Nanobody mutations tested against an HMA domain-containing protein

The target is an HMA domain-containing protein from Pseudomonadota, and the binder is a nanobody; residues are numbered sequentially along each chain.

Target sequence: MSKFLATGAVMAFLFAAVPAHAETTTATLTVDKMSCVTCPLTVRKAMERVAGVIKVDVDYDSKTATVTFDDEQTSIDEIANASTEIGYPATPK
Starting nanobody sequence: QVQLQESGGGLVQPGGSLRLSCAASGSVSKIRQMGWYRQPPGKQREWVATIARADFELYADSVKGRFAISRDNAKNTVYLQMNDLKPEDTAVYYCNAMSEDGESWGQGTQVTVSS

The predicted pose of the binder on its target:
Amino acid sequence: MSKFLATGAVMAFLFAAVPAHAETTTATLTVDKMSCVTCPLTVRKAMERVAGVIKVDVDYDSKTATVTFDDEQTSIDEIANASTEIGYPATPK
Amino acid sequence: QVQLQESGGGLVQPGGSLRLSCAASGSVSKIRQMGWYRQPPGKQREWVATIARADFELYADSVKGRFAISRDNAKNTVYLQMNDLKPEDTAVYYCNAMSEDGESWGQGTQVTVSS
Repeated sequence: MSKFLATGAVMAFLFAAVPAHAETTTATLTVDKMSCVTCPLTVRKAMERVAGVIKVDVDYDSKTATVTFDDEQTSIDEIANASTEIGYPATPK
Repeated sequence: QVQLQESGGGLVQPGGSLRLSCAASGSVSKIRQMGWYRQPPGKQREWVATIARADFELYADSVKGRFAISRDNAKNTVYLQMNDLKPEDTAVYYCNAMSEDGESWGQGTQVTVSS
């Protein structure tokens, strides 16, 4: 009668760290001093140049911007400052 | 109020250059942005370029790399340097300013690009 011990090889598994997902956030700002039809274009482009901004929708009638951004790269305050610096004061709602 | 006066239009061959000027007067300290628009024959007015505070510059895709907007604050003047001109650039060019008191337009200057 023979008992065989199976040699269990302990395999060191490399656990790949799952990278954290970048979080996207959508937020709305009020944008003052937009008193012309082409003012929304200027505001939109200023906000789009902020690294981490994905989408900007500027509404002339309501004087708002709706922004989608990667909150690991930027913040609502940084996006607001981009508009404010070029002459269109922006405030998070 | 802001008043605008354009100059520098003319007839030029394809591949040529022109510089447009727009002198602003009146309540110039209230200006938030200035820009250039153009109206091609038989078409609606279209945006060309903008300069805002902090020298923030924008261009329409059709003119990027060929046109440059600039400002001389001492003269209250905005320029549009137009290089590598094409027949499609033929239009009346209008200067525009947005200020606290509203929008102001110049009278326009004709640019004609023809062989």

Nothing here was measured: the structures are computed, and each outcome comes from comparing how a structure prediction model rates the interfaces.

1. What happens when CDR3 takes the mutation S99T, given that the binder's S99 has no steady contact with the target? Very little: the variant is expected to bind about as well as the starting design, which stays the incumbent, the best design so far. T99 gains a hydrogen bond from its backbone to the target's S35. The two side chains are alike, both small and carrying a hydroxyl, which may be why the change is so mild.

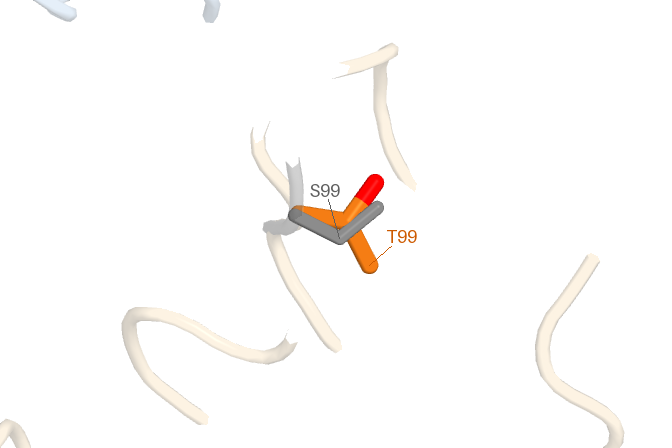
Close-up of S99T, with the old side chain in gray and the new one in orange; no target residue is near enough to be drawn. These views use one predicted model apiece and draw its polar contacts as dashes; some don't hold up in repeat predictions, and the text doesn't count them.

2. Can the charge at CDR2 position 53 be reversed with R53D? In the incumbent, the binder's R53 shares a backbone-to-backbone hydrogen bond with the target's I86 and packs against it. The mutation is predicted to neither help nor hurt, and the incumbent stays. D53 keeps both contacts and adds packing on the target's G87, while the binder's Y37 loses its packing on T38. The hold on I86 survives the swap, which is consistent with the small effect.

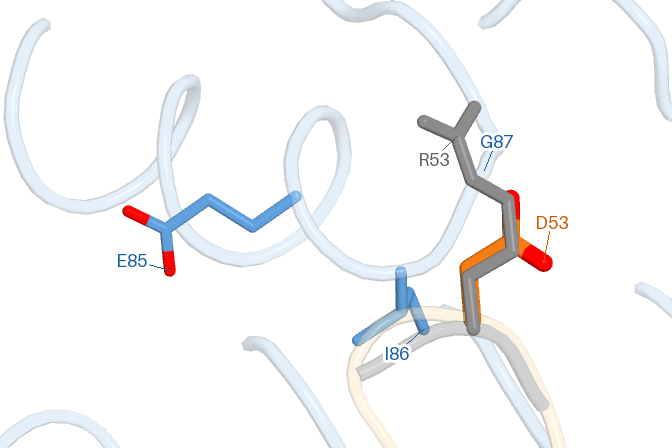
Close-up of R53D with the target's E85, I86 and G87.

3. How does L58M fare in CDR2, where the binder's L58 packs on the target's K45? It is an equal predicted binder, so the incumbent is unchanged. M58 still lies against K45 and also reaches the target's L41 and T42. Both side chains are hydrophobic and similar in size, so one probably stands in for the other.

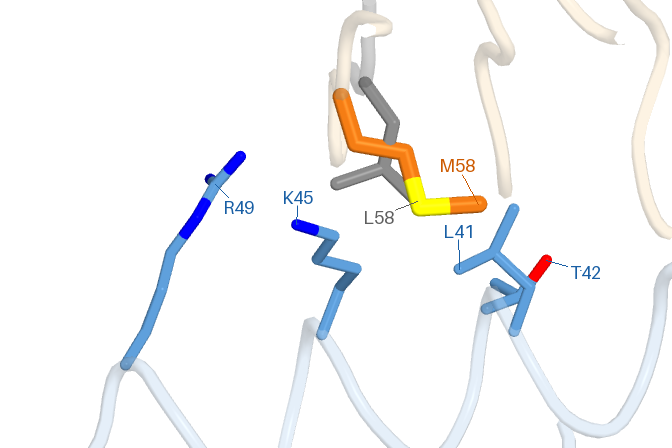
Close-up of L58M with the target's L41, T42, K45 and R49.

4. And if the same leucine, with its packing on the target's K45, is replaced by a charged residue, L58R? This variant is expected to be a far weaker binder, and the incumbent stays. The model finds no reliable placement for it, so there are no new contacts to read. A likely reason is that arginine puts a positive charge near the target's K45, also positive, where a hydrophobic side chain had been.

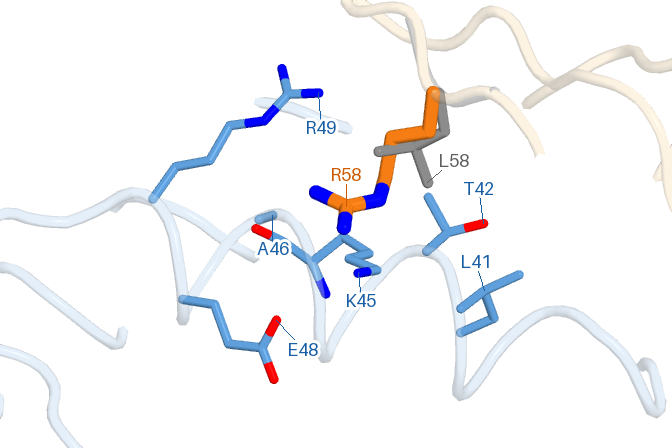
Close-up of L58R, laid onto the earlier design's pose, with the target's L41, T42, K45, A46, E48 and R49.

5. What does R32I do in CDR1? The binder's R32 packs on the target's K33, a residue of like charge, and its side chain hydrogen-bonds to the backbone of G87. The mutation is expected to help greatly, and R32I becomes part of the new incumbent. I32 packs on the target's K33, G87 and Y88, and the binder's E100 now forms a salt bridge with K33. Removing one of two neighboring positive charges probably matters more than the lost hydrogen bond.

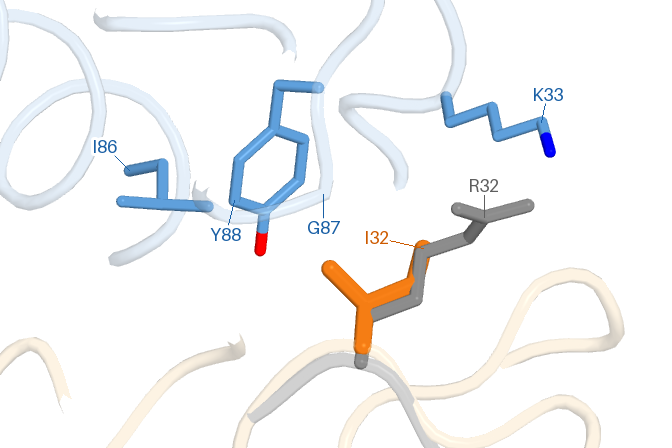
Close-up of R32I with the target's K33, I86, G87 and Y88.

6. Can three positions change at once, with Q33P, F56V and G102D? The binder's Q33 hydrogen-bonds to the target's T42 and Y88, F56 packs on T42, K45, A46, R49 and I86, and G102 only grazes S35. The trio is a far poorer predicted binder, and the incumbent stays. The whole pose shifts: P33 packs on I86 and G87, V56 has little more than a passing contact with R49, and D102 lies at the edge of K33. The binder's W47, A52 and L58 gain packing on K45, I86 and R49 respectively, but R53's backbone bond to I86 and E100's salt bridge to K33 are gone. Valine is much smaller than phenylalanine, which may contribute, though the trial cannot separate the three mutations.

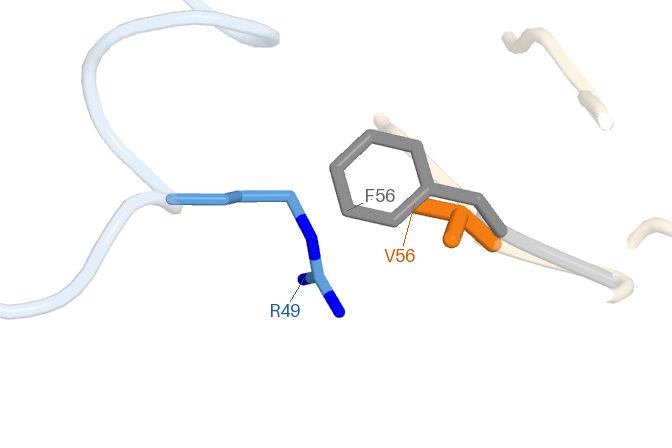
Close-up of F56V, with the old binder laid onto the new pose, and the target's R49.

7. Is the aromatic ring at CDR2 position 56 needed, or will F56L do? F56 packs on the target's T42, K45, A46, R49 and I86. The predicted binding is about the same, and the incumbent is kept. L56 holds all of those neighbors except I86. Elsewhere the binder's W47 gains packing on T38 and A54 a backbone hydrogen bond to R49, while the backbone bonds of R53 to I86 and E57 to R49 disappear, as does the salt bridge between E100 and K33. Leucine is hydrophobic and still fairly large, which probably preserves most of the packing.

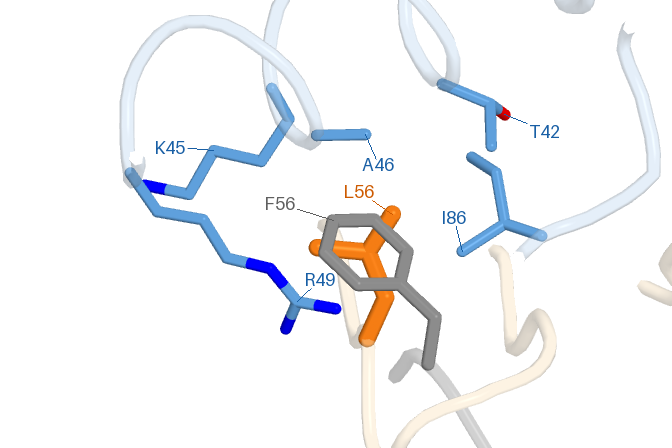
Close-up of F56L with the target's T42, K45, A46, R49 and I86.

8. What if three CDR2 neighbors change together, as F56M, E57D and L58F? F56 has the broad packing just described, E57 makes a backbone hydrogen bond to the target's R49, and L58 packs on K45. No real difference is expected, so the incumbent stays. M56 keeps every partner but I86, D57 has no steady contact, and F58 packs on L41, T42 and K45. The binder's Q33 and W47 gain packing on T42 and T38, while I32 loses its packing on K33, R53 its backbone bond to I86, and E100 its salt bridge to K33. Positions 56 and 58 both remain hydrophobic, which may be why the set is tolerated as a whole.

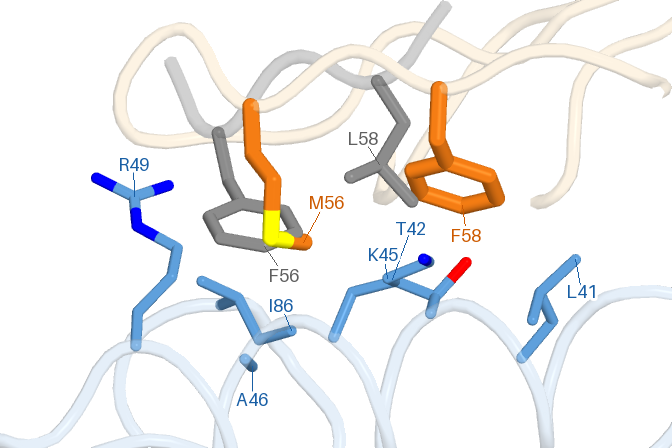
Close-up of F56M and L58F with the target's L41, T42, K45, A46, R49 and I86.

9. How do A52L, R53M and E100Y perform together? The binder's A52 lies at the fringe of the target's T42 and I86; R53 bonds to I86 through its backbone and packs on I86 and G87; E100 packs on K33 and forms a salt bridge with it. Together the mutations are expected to hurt badly, and the incumbent remains. No trustworthy pose emerges, so no new contacts can be described. Losing the negative charge opposite K33 is one plausible cause, but the trial does not isolate it.

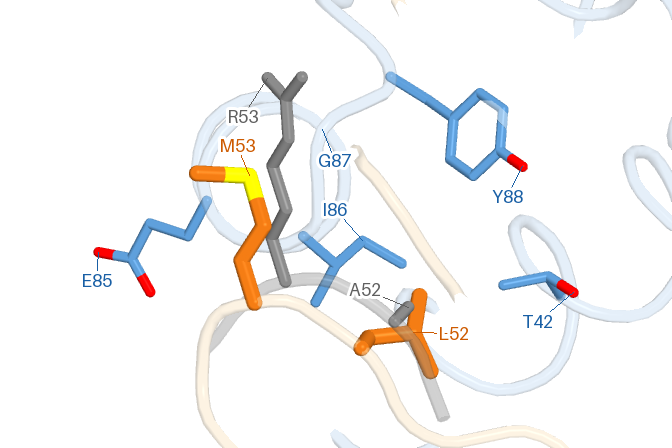
Close-up of R53M and A52L with the target's T42, E85, I86, G87 and Y88.

10. Will a polar but uncharged residue serve at position 58, as in L58N? The residue it replaces packs on the target's K45. The variant is a far poorer predicted binder, and the incumbent is kept. Again the model cannot settle on a pose. Asparagine is polar and offers little hydrophobic surface, a likely reason for the loss.

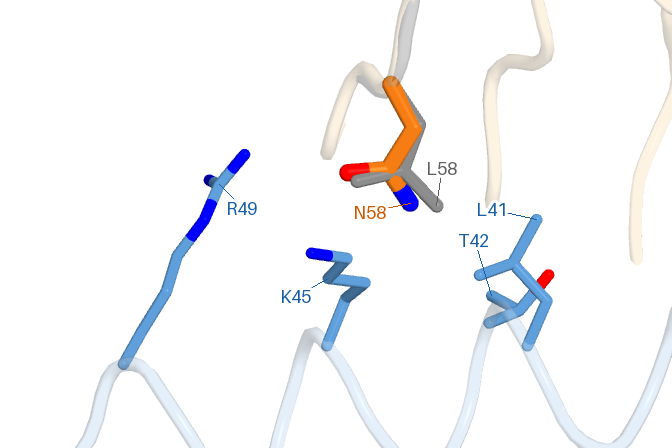
Close-up of L58N, laid onto the earlier design's pose, with the target's L41, T42, K45 and R49.

11. What follows from I32T, F56L and G102S in one design? The binder's I32 packs on the target's K33, G87 and Y88, F56 has its five neighbors, and G102 just reaches S35. The combination is expected to be a much weaker binder, leaving the incumbent in place. T32 packs on G87 alone, L56 loses only I86, and S102 has no steady contact. Q33 and W47 gain packing on T42 and T38, and A54 a backbone bond to R49; the backbone bonds of R53 and E57 and the salt bridge of E100 are lost. F56L alone made little difference in trial 7, so suspicion falls on the other two mutations or on the combination, with threonine's smaller hydrophobic surface a possible factor.

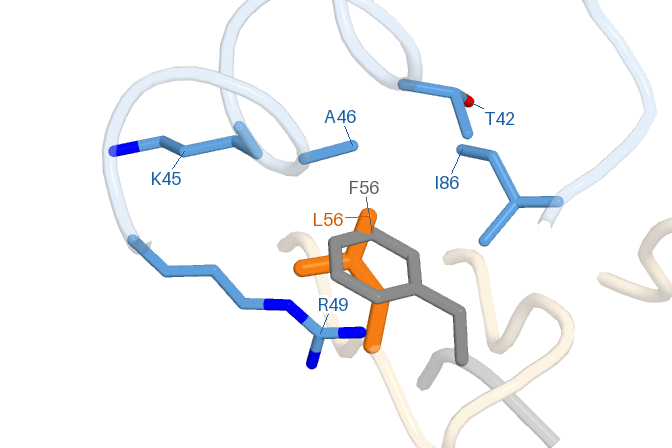
Close-up of F56L with the target's T42, K45, A46, R49 and I86.

12. Do L58I, M98I and D101N change the picture? The binder's L58 packs on the target's K45, M98 in CDR3 packs on S35, C36 and C39, and D101 has no steady contact. The set is expected to be a stronger binder, and all three mutations carry forward in a new incumbent. I58 packs on L41, T42 and K45, I98 on C36 alone, and N101 still touches nothing steadily. The binder's Q33 and A52 also gain packing, on T42 and I86. The wider hydrophobic contact at position 58 may help, but credit cannot be divided among the three.

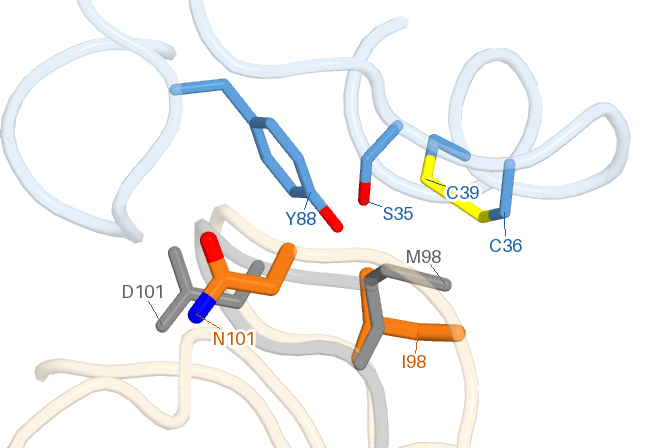
Close-up of M98I and D101N with the target's S35, C36, C39 and Y88.

13. Could a larger aromatic residue work at position 56, in the set F56W, I58L and E103G? F56 packs on the target's T42, K45, A46, R49 and I86, I58 on L41, T42 and K45, and E103 brushes C36 and T38. These mutations are predicted to hurt severely, so the incumbent holds. W56 loses T42, L58 loses L41, and G103 has no steady contact, while the binder's W47 gains packing on K45. Most of the packing survives, so the contacts do not explain so large a drop.

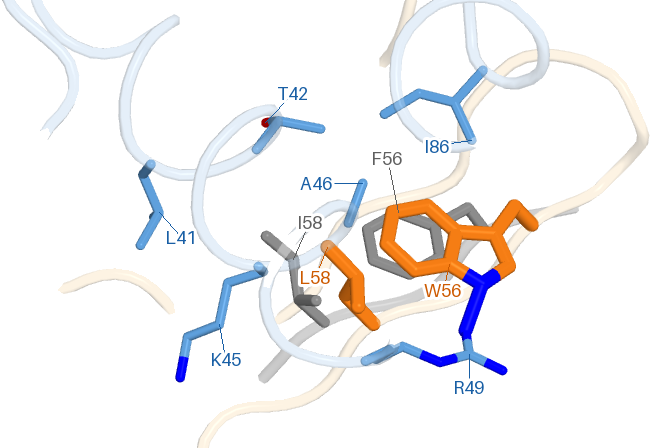
Close-up of F56W and I58L with the target's L41, T42, K45, A46, R49 and I86.

14. What does R53T do to the incumbent, whose R53 shares a backbone bond with the target's I86 and packs on I86 and G87? It is expected to be a weaker binder, and the incumbent stays. T53 keeps the backbone bond and the packing on I86, and its side chain adds a hydrogen bond to the backbone of I86. Packing on G87 is lost, along with that of the binder's A52 on I86 and I58 on T42. Those losses may contribute, but the contacts give no full explanation.

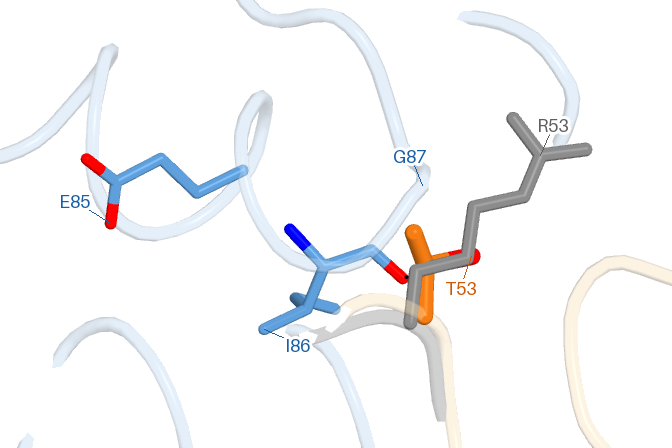
Close-up of R53T with the target's E85, I86 and G87.

15. Does the length of the acidic side chain at CDR3 position 100 matter, as tested by E100D? The binder's E100 packs on the target's K33 and forms a salt bridge with it. The shorter acid is neither a better nor a poorer predicted binder, so the incumbent is unchanged. D100 still packs on K33, though the salt bridge is no longer seen. Keeping a negative charge near the lysine may be enough.

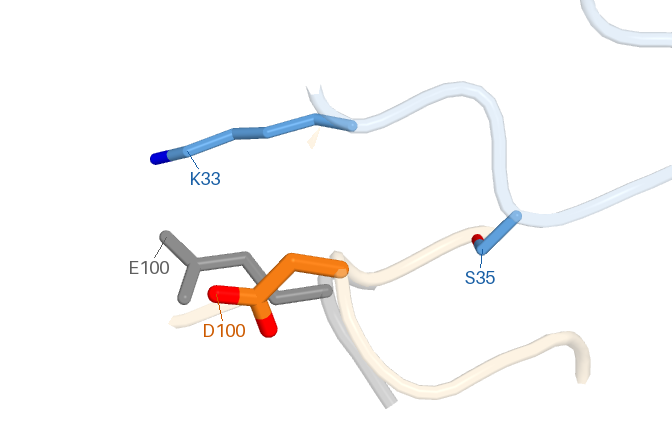
Close-up of E100D with the target's K33 and S35.

16. What does S99T, first seen in trial 1, do in the present incumbent, where the backbone of the binder's S99 already hydrogen-bonds to the target's S35? Here it is a better predicted binder, and T99 is carried forward in the new incumbent. The backbone bond to S35 remains, while the salt bridge between E100 and K33 drops out. The contacts do not account for the gain, nor show why the same swap was neutral in the starting design.

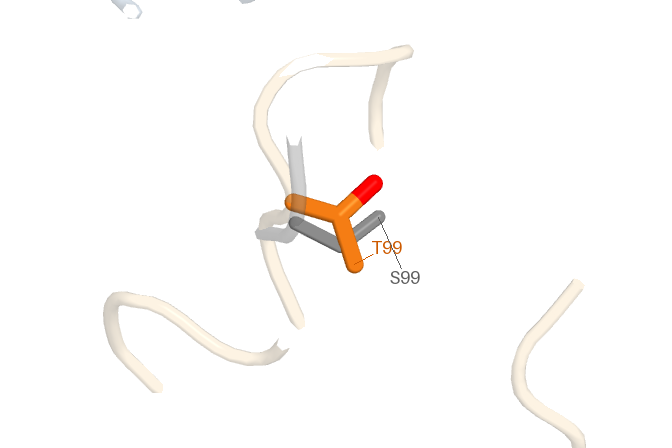
Close-up of S99T; no target residue is near enough to be drawn.

17. How does the trio T50D, I98L and T99N behave? The binder's T50 skims the target's T42, I98 packs on C36, and T99 makes its backbone bond to S35. The trio is expected to be a far weaker binder, and the incumbent stays. D50 hydrogen-bonds to T38 and L98 packs on S35, C36 and Y88, but N99 makes only slight contact with S35. W47 gains packing on T38, while Q33 loses its packing on Y88, Y37 its hydrogen bond to T38, and G102 its backbone bond to S35. The lost hydrogen bonds may outweigh the added contacts, though no single mutation can be blamed.

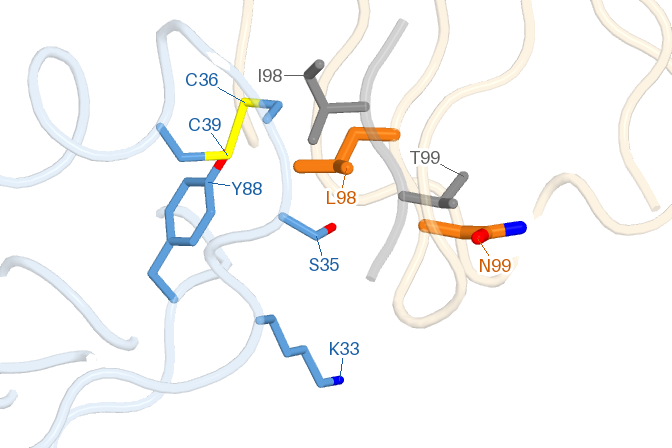
Close-up of I98L and T99N with the target's K33, S35, C36, C39 and Y88.

18. Can A54Y, F56E and G102L be accepted together? The binder's A54 sits at the margin of the target's E85, F56 packs on T42, K45, A46, R49 and I86, and G102 makes a backbone hydrogen bond to S35. The prediction is much weaker binding, and the incumbent is retained. With no dependable pose, the new contacts are unknown. Replacing a large hydrophobic side chain with a charged one at position 56 is a plausible cause, but it was not tested alone.

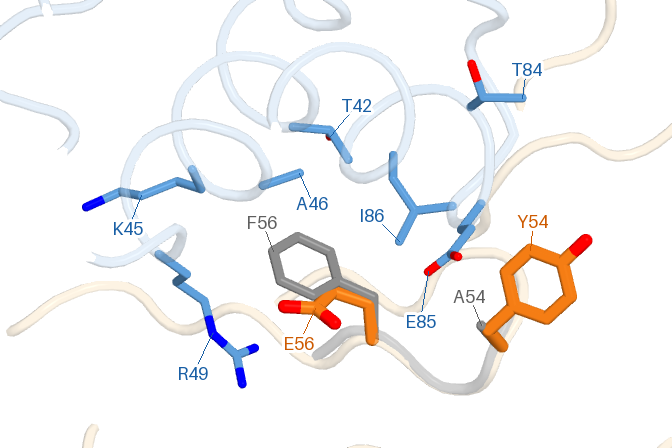
Close-up of F56E and A54Y, laid onto the earlier design's pose, with the target's T42, K45, A46, R49, T84, E85 and I86.

19. What changes with E57I, at a CDR2 position that has no steady contact in the incumbent? Almost nothing: predicted binding is level, and the incumbent stays. I57 gains a backbone hydrogen bond to the target's R49. Since that bond does not come from the side chain, the residue's identity may matter little here.

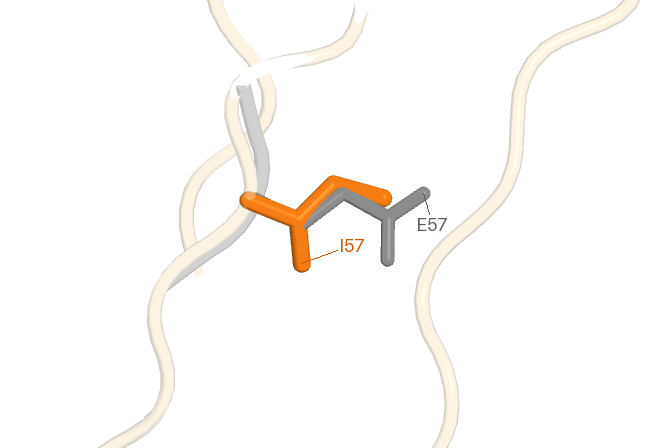
Close-up of E57I; no target residue is near enough to be drawn.

The best design overall is the incumbent from trial 16. It carries R32I, L58I, M98I, S99T and D101N, and is expected to be a far stronger binder than the starting design.

Final nanobody sequence: QVQLQESGGGLVQPGGSLRLSCAASGSVSKIIQMGWYRQPPGKQREWVATIARADFEIYADSVKGRFAISRDNAKNTVYLQMNDLKPEDTAVYYCNAITENGESWGQGTQVTVSS

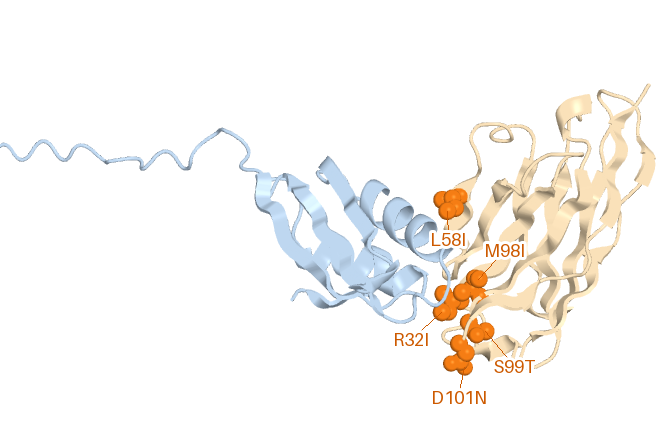
The whole final complex, with the target in pale blue, the binder in pale orange, and the side chains that differ from the start as orange spheres.

What does this target want from a binder? The predictions favor a hydrophobic residue at position 32, beside the target's K33, G87 and Y88, and disfavor a positive charge there. Position 58 also calls for a hydrophobic side chain against L41, T42 and K45: leucine, methionine and isoleucine all fit designs that hold up, while arginine and asparagine each fail alone. Position 56 suits a large hydrophobic residue over T42, K45, A46, R49 and I86. Phenylalanine and leucine serve about equally; valine, tryptophan and glutamate appear only in failed combinations, so their own effects remain uncertain.

Near K33, an acid at position 100 is a sound choice, and either length will do. Position 53 holds I86 through its backbone, yet its side chain still counts: threonine is predicted to be worse than arginine, while aspartate was neutral in the starting design. In CDR3, isoleucine at 98 and threonine at 99 sit by C36 and S35 in the best design, though isoleucine's share of the gain is unproven and threonine's benefit depends on the surrounding sequence. Q33 and Y37 supply hydrogen bonds to T42, Y88 and T38 and are best kept, although Y37 was never varied and Q33 only within a group. Position 57 looks tolerant. Above all, avoid placing positive charge beside K33 or K45, or polar groups where position 58 needs hydrophobic packing.